Nanobody edits against a Xylariales kinesin light chain

The target was a kinesin light chain from Xylariales, possibly a single domain of it. The site was a mostly helical surface, with glutamates along one helix, arginines along another and hydrophobic side chains between them.

Target sequence: MFNLARTYLHIGEHEKSYELLEVVLENKTRFFGTEHPDALMMMNKMGMNLCAQRVRLDDTERLVSAALRIRKRILGEEHAYALWSVNDLSKVYCEFGRYQEAVEMLEEAVSIVRRTLGETHGSIVHGVCARSLVAVRF

Starting nanobody (VHH): QVQLVESGGGLVQAGGSLRLSCAASGSISDSLSMGWYRQAPGKQRELVAAILILGTIKYADSVKGRFTLSRDNAKNTVYLQMNSLKPEDTAVYYCNVRLYGDYWGQGTQVTVSS

Co-folded model of the target and the binder:
Amino acid sequence: MFNLARTYLHIGEHEKSYELLEVVLENKTRFFGTEHPDALMMMNKMGMNLCAQRVRLDDTERLVSAALRIRKRILGEEHAYALWSVNDLSKVYCEFGRYQEAVEMLEEAVSIVRRTLGETHGSIVHGVCARSLVAVRF
Amino acid sequence: QVQLVESGGGLVQAGGSLRLSCAASGSISDSLSMGWYRQAPGKQRELVAAILILGTIKYADSVKGRFTLSRDNAKNTVYLQMNSLKPEDTAVYYCNVRLYGDYWGQGTQVTVSS
């Protein structure tokens, strides 16, 4: 089912892919819980795919924001996965025309990394957030 | 903390119909999934029907064509219309909402007599 969903995406059958991924996500959250890393990754990737197709934008925000909120709670706001979700949600807000909200989120993410001296794993993610902030402003 | 209140269960003759309702204390529009599970005596709890995050409705094979799941986000309520009921549908039916956590109702008894 998961490989079939990926194949549908590659050949442009987006709706068939979404239907399969919904079932996979339901099964993962039912069996492993909503906080499972694979479920959170799926929420984020499904949301970003919807965002790229500019369809179902409310569902896009819901999926990406859910993943971010849970990642912040269990991993901490400075964790690379939480920061990747911040960056992704900022892109979603830009697609809705909500540029100021995207800027505020990205500025907070950059500030968090600077305060925590997150030059280890977080330095790559910090660079991505900073580049996204520049892109939104210009 | 979402509280779920189920209603609509009861005793019904085989072939009859019931409509279960599950009212949530807060908004369910942000849910990842919502639906109904059931547990018959001596059996494991099983999925009956769920509305998934993009609106796909998944039904157990045993209820397809007889049960219809729907929701009303304005009323924060999930419905299960159960038609052509059979004695094997006898169970406690539990409402389930997956939001940022997993929320369950207390259960409502459905008994289908032959």
């Amino acid at each position: 089912m998961f490989n079939l969903a990926r194949t549908y995406l590659h050949i442009g059958e987006h709706e068939k892919s979404y239907e399969l991924l919904e079932v996979v996500l339901e099964n993962k959250t039912r069996f492993f819980g909503t906080e499972h890393p694979d479920a959170l990754m799926m929420m984020n990737k499904m949301g970003m795919n919807l965002c790229a197709q500019r369809v179902r934008l409310d569902d896009t925000e819901r999926l990406v924001s859910a993943a971010l909120r849970i990642r912040k709670r269990i991993l901490g706001e400075e964790h690379a996965y939480a920061l990747w979700s911040v960056n992704d949600l900022s892109k979603v807000y830009c697609e809705f025309g909500r540029y100021q909200e995207a800027v505020e989120m990205l500025e907070e993410a950059v500030s968090i990394v600077r305060r925590t001296l997150g030059e280890t794993h977080g330095s790559i993610v910090h660079g991505v957030c900073a580049r996204s902030l520049v892109a939104v402003r210009f | 903390q979402v509280q779920l209140v189920e209603s609509g269960g009861g005793l019904v003759q085989a072939g009859g119909s019931l409509r279960l309702s599950c009212a949530a204390s807060g908004s369910i529009s942000d849910s990842l999934s919502m639906g109904w599970y059931r547990q018959a005596p001596g059996k494991q709890r099983e999925l009956v029907a769920a509305i998934l995050i993009l609106g796909t409705i998944k039904y157990a094979d045993s209820v397809k064509g007889r049960f219809t799941l729907s929701r009303d986000n304005a009323k924060n309520t999930v419905y299960l219309q159960m038609n052509s009921l059979k004695p094997e549908d006898t169970a406690v039916y539990y409402c389930n909402v997956r939001l940022y956590g997993d929320y369950w109702g207390q259960g409502t008894q459905v008994t289908v007599s032959s």

All structures and outcomes here were computed, and none was verified by measurement. Numbering is sequential along each chain rather than by an antibody scheme, and residues belong to the binder unless marked as the target's.

The first mutant was Leu52Tyr + Leu54Met + Thr56Arg, all in CDR2. Leu52 had rested on target Glu22, Val23 and Glu26, and Leu54 among target Tyr18, Glu22, Leu50, Arg56 and Asp59. Thr56 had hydrogen-bonded to target Glu22. The edits were predicted to weaken binding greatly relative to the start. No reliable pose emerged, perhaps because the new side chains did not fit a closely seated loop.

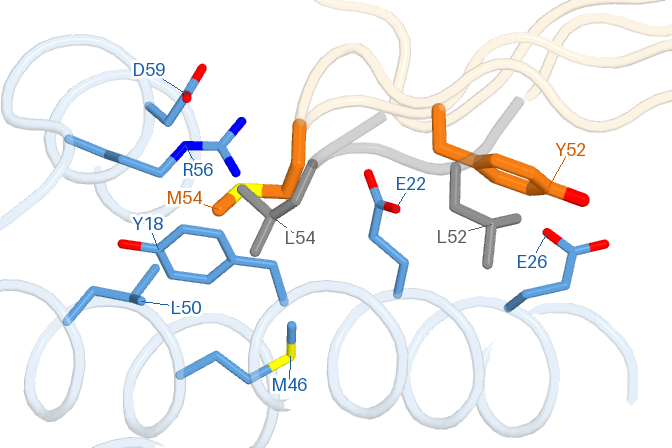
Leu54Met and Leu52Tyr near target Tyr18, Glu22, Glu26 and Leu50, with old side chains gray, new ones orange and target residues blue. Here and below, any dashes link polar atoms that lie close in one sampled model; the text goes by what most predictions agree on, which may be fewer bonds.

Asp30Tyr + Leu52Arg + Thr56Leu changed two of the same CDR2 contacts, along with a CDR1 aspartate that had grazed target Arg62. Predicted binding was far weaker, and the nanobody could not be placed with confidence. Leucine cannot make threonine's side-chain hydrogen bond, and arginine may have suited target Val23 poorly.

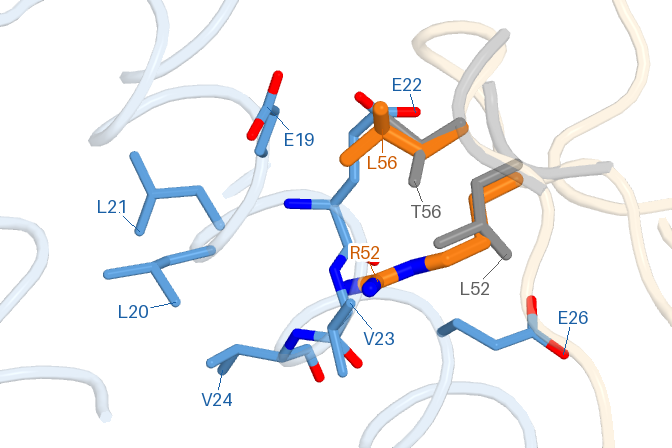
Leu52Arg and Thr56Leu overlaid on the starting pose, near target Glu22, Val23 and Glu26.

Leu32Phe + Ser33Gly + Met34Thr lay within CDR1. Leu32 had touched target Thr34 and Met43, Ser33 had hydrogen-bonded to target Glu26, and Met34 had no lasting contact. This set was predicted to weaken binding. Phe32 additionally reached target Ala66 and Ile70, while the other two new residues held no contact. The lost serine bond, or a less well supported loop, may have outweighed the extra packing.

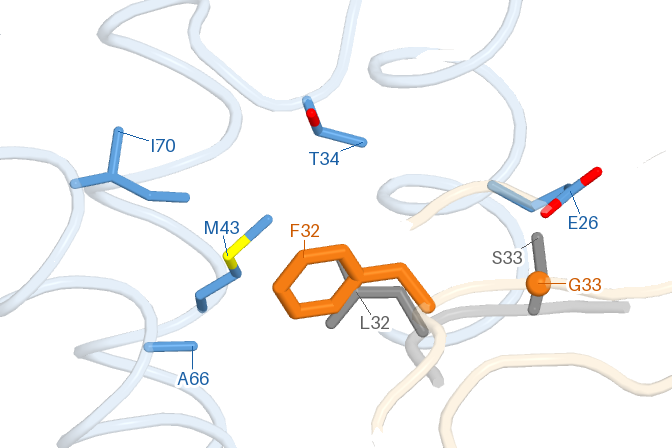
Leu32Phe and Ser33Gly with target Glu26, Thr34, Met43, Ala66 and Ile70.

In Ala50Lys + Tyr100Glu, the CDR2 alanine had only brushed target Glu26, whereas the CDR3 tyrosine had lain against target Ala66 and Arg69 and hydrogen-bonded to the latter. The pair was predicted to weaken binding sharply. Crowding by the long lysine was one possibility, but there was no dependable pose to inspect.

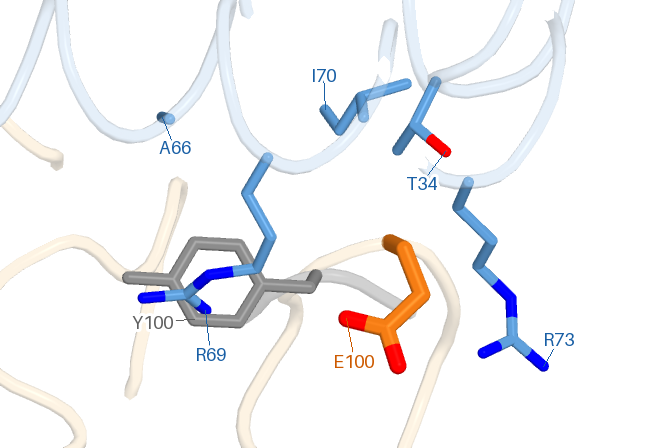
Tyr100Glu with target Ala66, Arg69, Ile70 and Arg73.

Ser33Tyr + Leu52Gly replaced two residues that met target Glu26, one by a hydrogen bond and one by packing. Modelled binding weakened, and the pose was uncertain. Glycine removed a hydrophobic side chain, and tyrosine may have been too large for the serine's place.

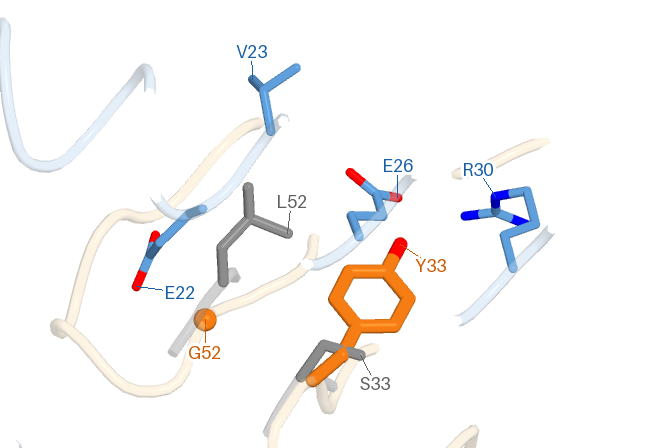
Leu52Gly and Ser33Tyr with target Glu22, Val23, Glu26 and Arg30.

Next came Asp30His + Arg98His + Leu99Gly. Asp30 had sat at the edge of target Arg62. In CDR3, Arg98 had formed a salt bridge with target Glu26 and leaned on target Thr29 and Arg30, while Leu99 had no stable partner. The edits were predicted to strengthen binding, and this mutant became the current lead. His30 packed against and hydrogen-bonded to target Arg69. His98 gave up the salt bridge but kept the packing and bonded to target Thr29, and the Gly99 backbone bonded to target Thr34. Ser33 and Asn96 also gained hydrogen bonds to target Arg30, and Leu32 reached target Thr29. Smaller CDR3 side chains may have allowed a closer fit, though no edit was isolated.

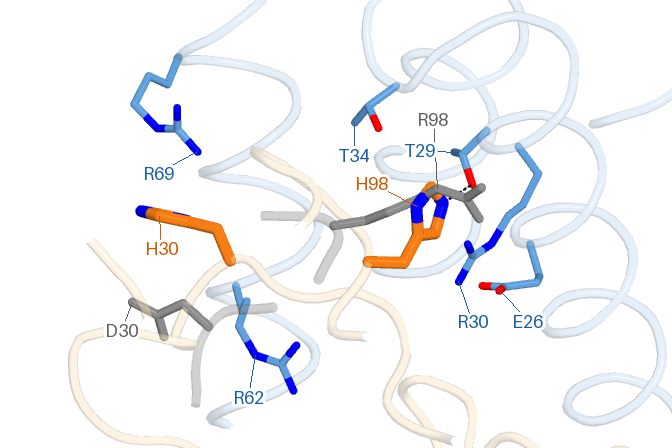
Arg98His and Asp30His with target Glu26, Thr29, Arg30, Arg62 and Arg69.

Thr56Ser + His98Phe + Tyr100Ser was made on that lead, where Thr56 bonded to target Glu22, His98 bonded to target Thr29, and Tyr100 covered target Arg69 and Ile70. Predicted binding fell steeply. Ser56 kept its bonds and added one to target Arg56, Phe98 packed without a hydrogen bond, and Ser100 scarcely reached the target. Leu32 and Ile53 made new contacts, but Leu32, framework Tyr37 and Leu52 lost packing on target Thr29, Arg30 and Val23, respectively. This suggested that the interface had shifted unfavorably.

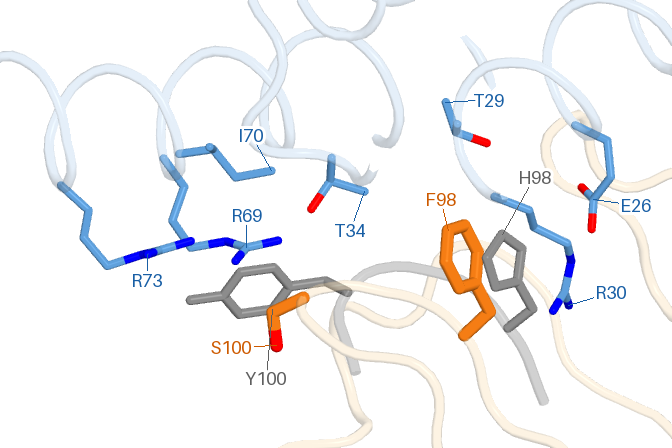
His98Phe and Tyr100Ser with target Thr29, Arg30, Thr34, Arg69 and Ile70.

Before Ser31Gly + Ile53Val + Leu54Asp, Ser31 had skimmed target Arg62, Ile53 had rested on target Arg62 and Leu63, and Leu54 had occupied its original niche. The combination was predicted to weaken binding severely and gave no trustworthy pose. Aspartate would probably be repelled by target Glu22 and Asp59, besides offering less hydrophobic surface.

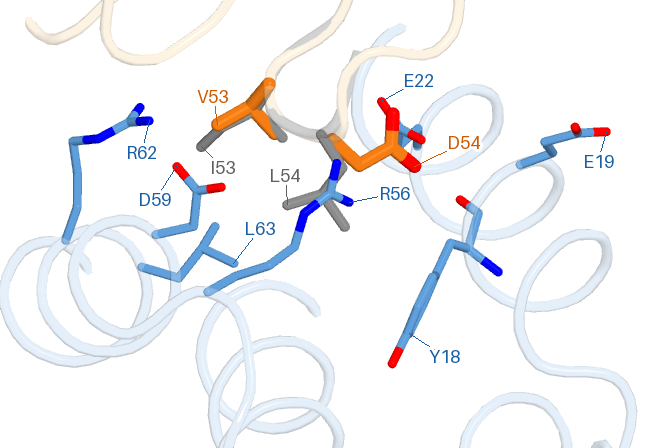
Leu54Asp and Ile53Val overlaid on the lead's pose, near target Glu22, Asp59, Arg62 and Leu63.

Ser31Trp + Thr56Lys + Lys58Ile altered the same lightly engaged serine and two CDR2 residues, Thr56 and Lys58, that had hydrogen-bonded to target Glu22 and Asn27, respectively. It was predicted to strengthen binding, and all three edits were carried forward. Trp31 lay against target Arg62. Lys56 kept the backbone bond and stretched across target Glu19, Glu22 and Val23, while Ile58 made no steady contact. An aromatic ring beside arginine and a positive charge among glutamates were both plausible gains. Arginine at position 56 had fared differently, but with both neighboring leucines replaced.

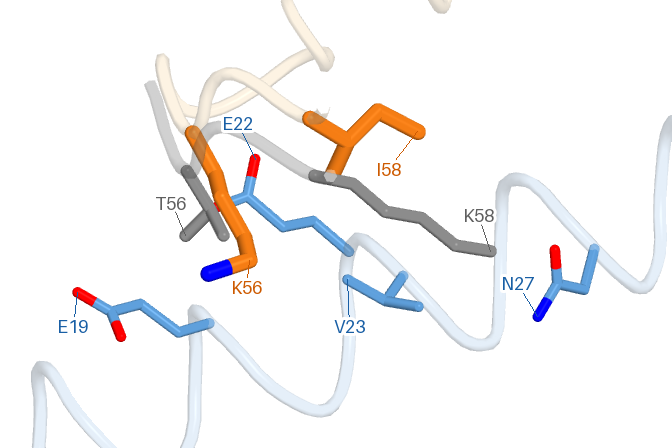
Thr56Lys and Lys58Ile with target Glu19, Glu22, Val23 and Asn27.

Leu52His + Gly55Gln + Lys56Phe changed residues gathered around target Glu22, to which both Gly55 and Lys56 had made backbone hydrogen bonds. Binding was predicted to be much weaker than for the current lead. No convincing pose formed, possibly because the CDR2 turn could no longer present its backbone to that glutamate.

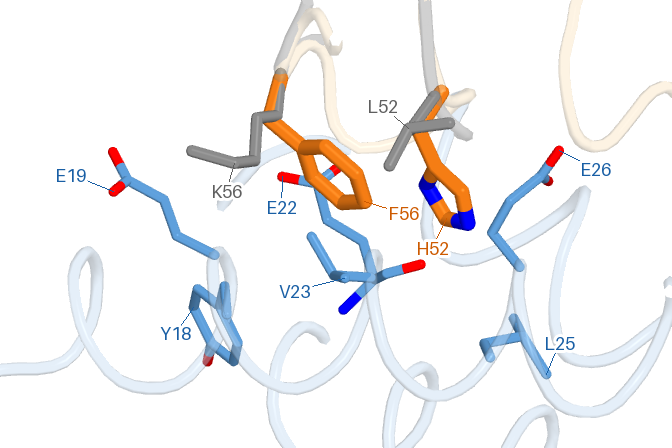
Lys56Phe and Leu52His overlaid on the lead's pose, near target Glu19, Glu22, Val23 and Glu26.

Leu52Asp + Leu54Gln + Tyr100Arg replaced both leucines flanking target Glu22, plus a tyrosine that now touched target Arg69 and Ile70 and bonded to target Arg73. A large loss of binding was predicted, with the pose unresolved. Charge repulsion was a likely contributor, since aspartate would face glutamates and arginine would face arginines.

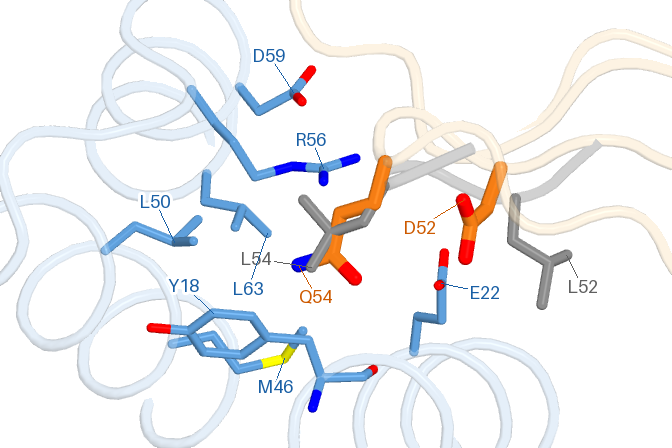
Leu54Gln and Leu52Asp overlaid on the lead's pose, near target Tyr18, Glu22, Leu50 and Asp59.

For Leu32Phe + Leu54Val + Asn96Phe, the prior contacts were Leu32 on target Thr29, Leu54 beside target Tyr18 and Leu50, and Asn96 bonded to target Arg30. These edits were predicted to weaken binding greatly and left the placement uncertain. Valine may have been too short for the leucine's niche, and Phe96 lacked the amide that could bond to arginine.

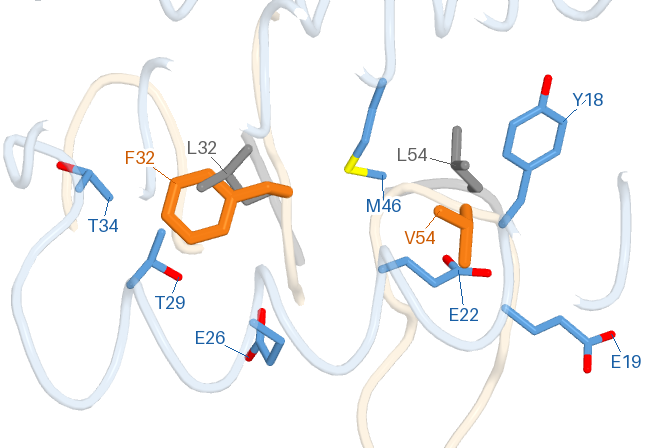
Leu54Val and Leu32Phe overlaid on the lead's pose, near target Tyr18, Glu22, Thr29 and Thr34.

Ser29Lys + Tyr100Ala exchanged a CDR1 serine that had grazed target Arg62 and the tyrosine lying across target Arg69, Ile70 and Arg73. The pair was predicted to strengthen binding and joined the current lead. Ala100 touched target Ile70 and bonded to target Arg73 through its backbone. Lys29 found no steady partner, and Leu32 left target Thr29. The contacts did not readily explain the gain.

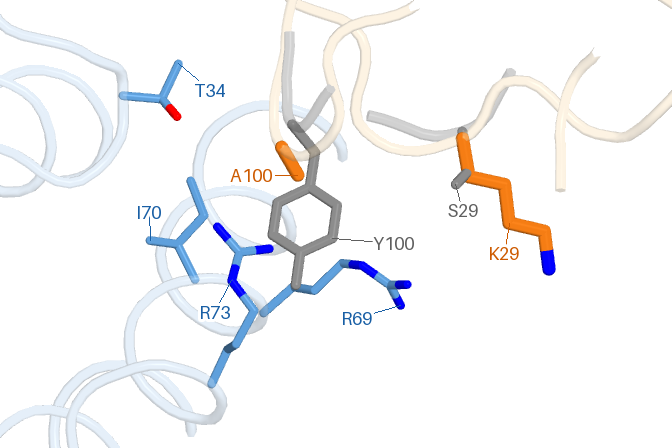
Tyr100Ala and Ser29Lys with target Thr34, Arg69, Ile70 and Arg73.

Leu52Phe + Leu54Met + Lys56Arg kept the chemical class of each residue, all of which had packed around target Glu22. Computed binding dropped sharply, without a reliable pose. Side-chain shape therefore seemed to matter here, beyond hydrophobicity or charge.

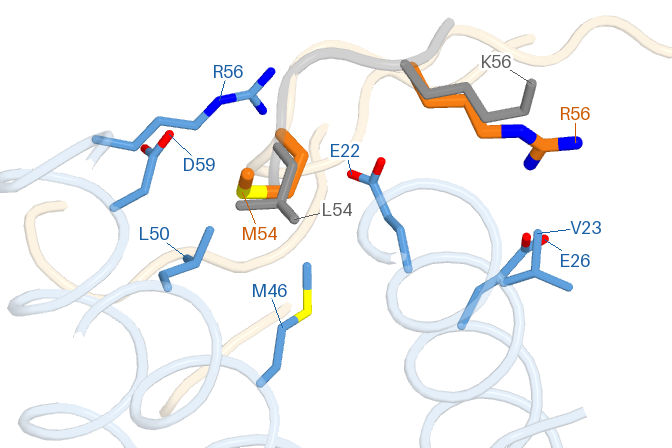
Leu54Met and Lys56Arg with target Glu22, Val23, Leu50 and Asp59.

Asn96His + Ala100Tyr changed the asparagine bonded to target Arg30 and the alanine beside target Ile70 and Arg73. It was predicted to weaken binding by a wide margin. His96 only brushed target Arg30, and Tyr100 met target Ala66 and Ile70 without the backbone bond. His30 also lost its contacts with target Ser65 and Ala66. Earlier leads had accommodated tyrosine, so the cost may have come from the lost Asn96 bond, or from competition with His30 in this setting.

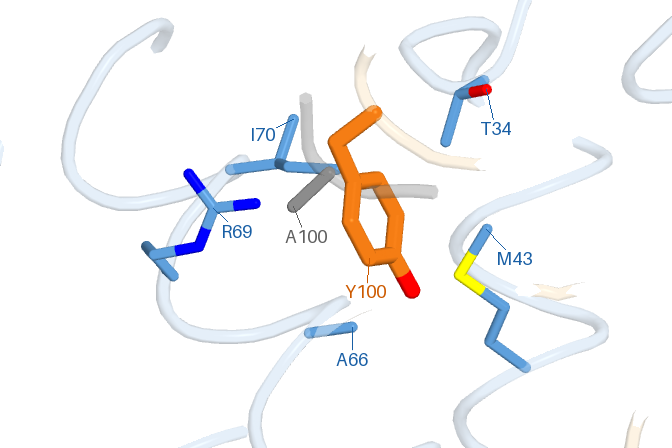
Ala100Tyr with target Ala66, Arg69 and Ile70.

In Leu32Asn + Gly55Tyr + Lys56Thr, Leu32 had touched target Met43, Gly55 and Lys56 had made backbone bonds to target Glu22, and Lys56 had also rested on target Glu22 and Val23. Predicted binding was far weaker. The backbone bonds survived, Thr56 added a side-chain bond in place of the lysine's packing, and Leu54 gained target Met46 and Leu63. However, Asn32 made only glancing contacts, His30 lost target Ser65, and Trp31 lost its backbone bond to target Arg62. A loosened CDR1 may have outweighed the CDR2 gains.

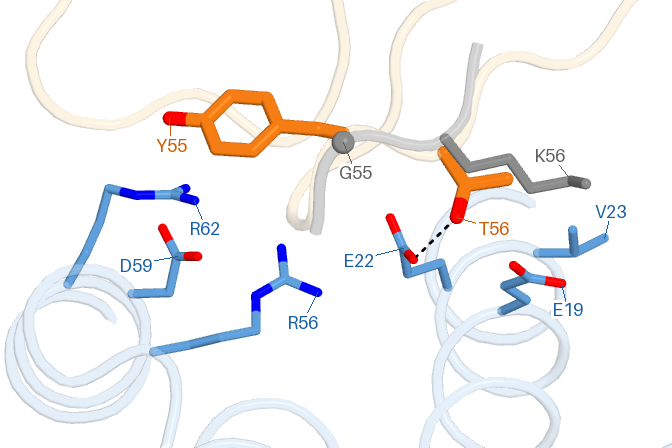
Lys56Thr and Gly55Tyr with target Glu19, Glu22, Val23 and Arg56.

The best design was the start with Ser29Lys + Asp30His + Ser31Trp + Thr56Lys + Lys58Ile + Arg98His + Leu99Gly + Tyr100Ala. It had a confidently modelled interface and was predicted to bind far more strongly than the start.

Final sequence: QVQLVESGGGLVQAGGSLRLSCAASGSIKHWLSMGWYRQAPGKQRELVAAILILGKIIYADSVKGRFTLSRDNAKNTVYLQMNSLKPEDTAVYYCNVHGAGDYWGQGTQVTVSS

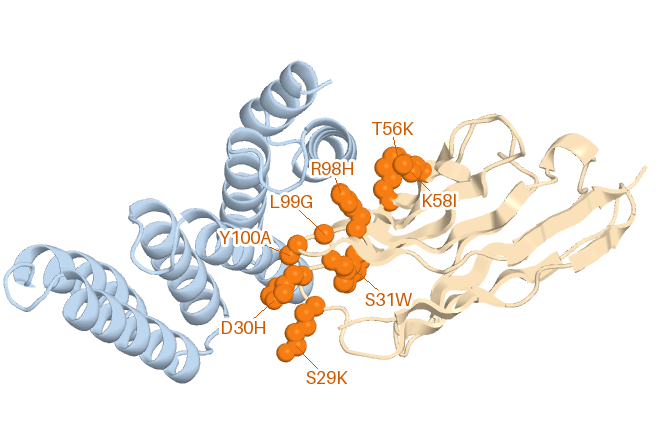
The whole final complex, with the target pale blue, the binder pale orange and side chains that differ from the start as orange spheres.

Against this target, the predictions favored a CDR2 with aliphatic Leu52, Ile53 and Leu54 on target Val23, Leu63 and Leu50, respectively, followed by Gly55 and Lys56, with the backbone of positions 54 to 56 bonded to target Glu22. In CDR1 they favored the rings of His30 and Trp31 against target Arg69 and Arg62, and hydrophobic Leu32 on target Met43. Compact polar side chains suited the rest: Ser33 and Asn96 bonded to target Arg30, where Tyr37 also packed, and His98 bonded to target Thr29. Small residues sufficed at positions 99 and 100.

The predictions disfavored every mutant that replaced Leu52 or Leu54, even conservatively, as well as those that enlarged Gly55, removed the polar side chains of Ser33 or Asn96, or put aspartate against the acidic helix. Because edits always came in groups, these preferences were inferred from combinations rather than established for single residues.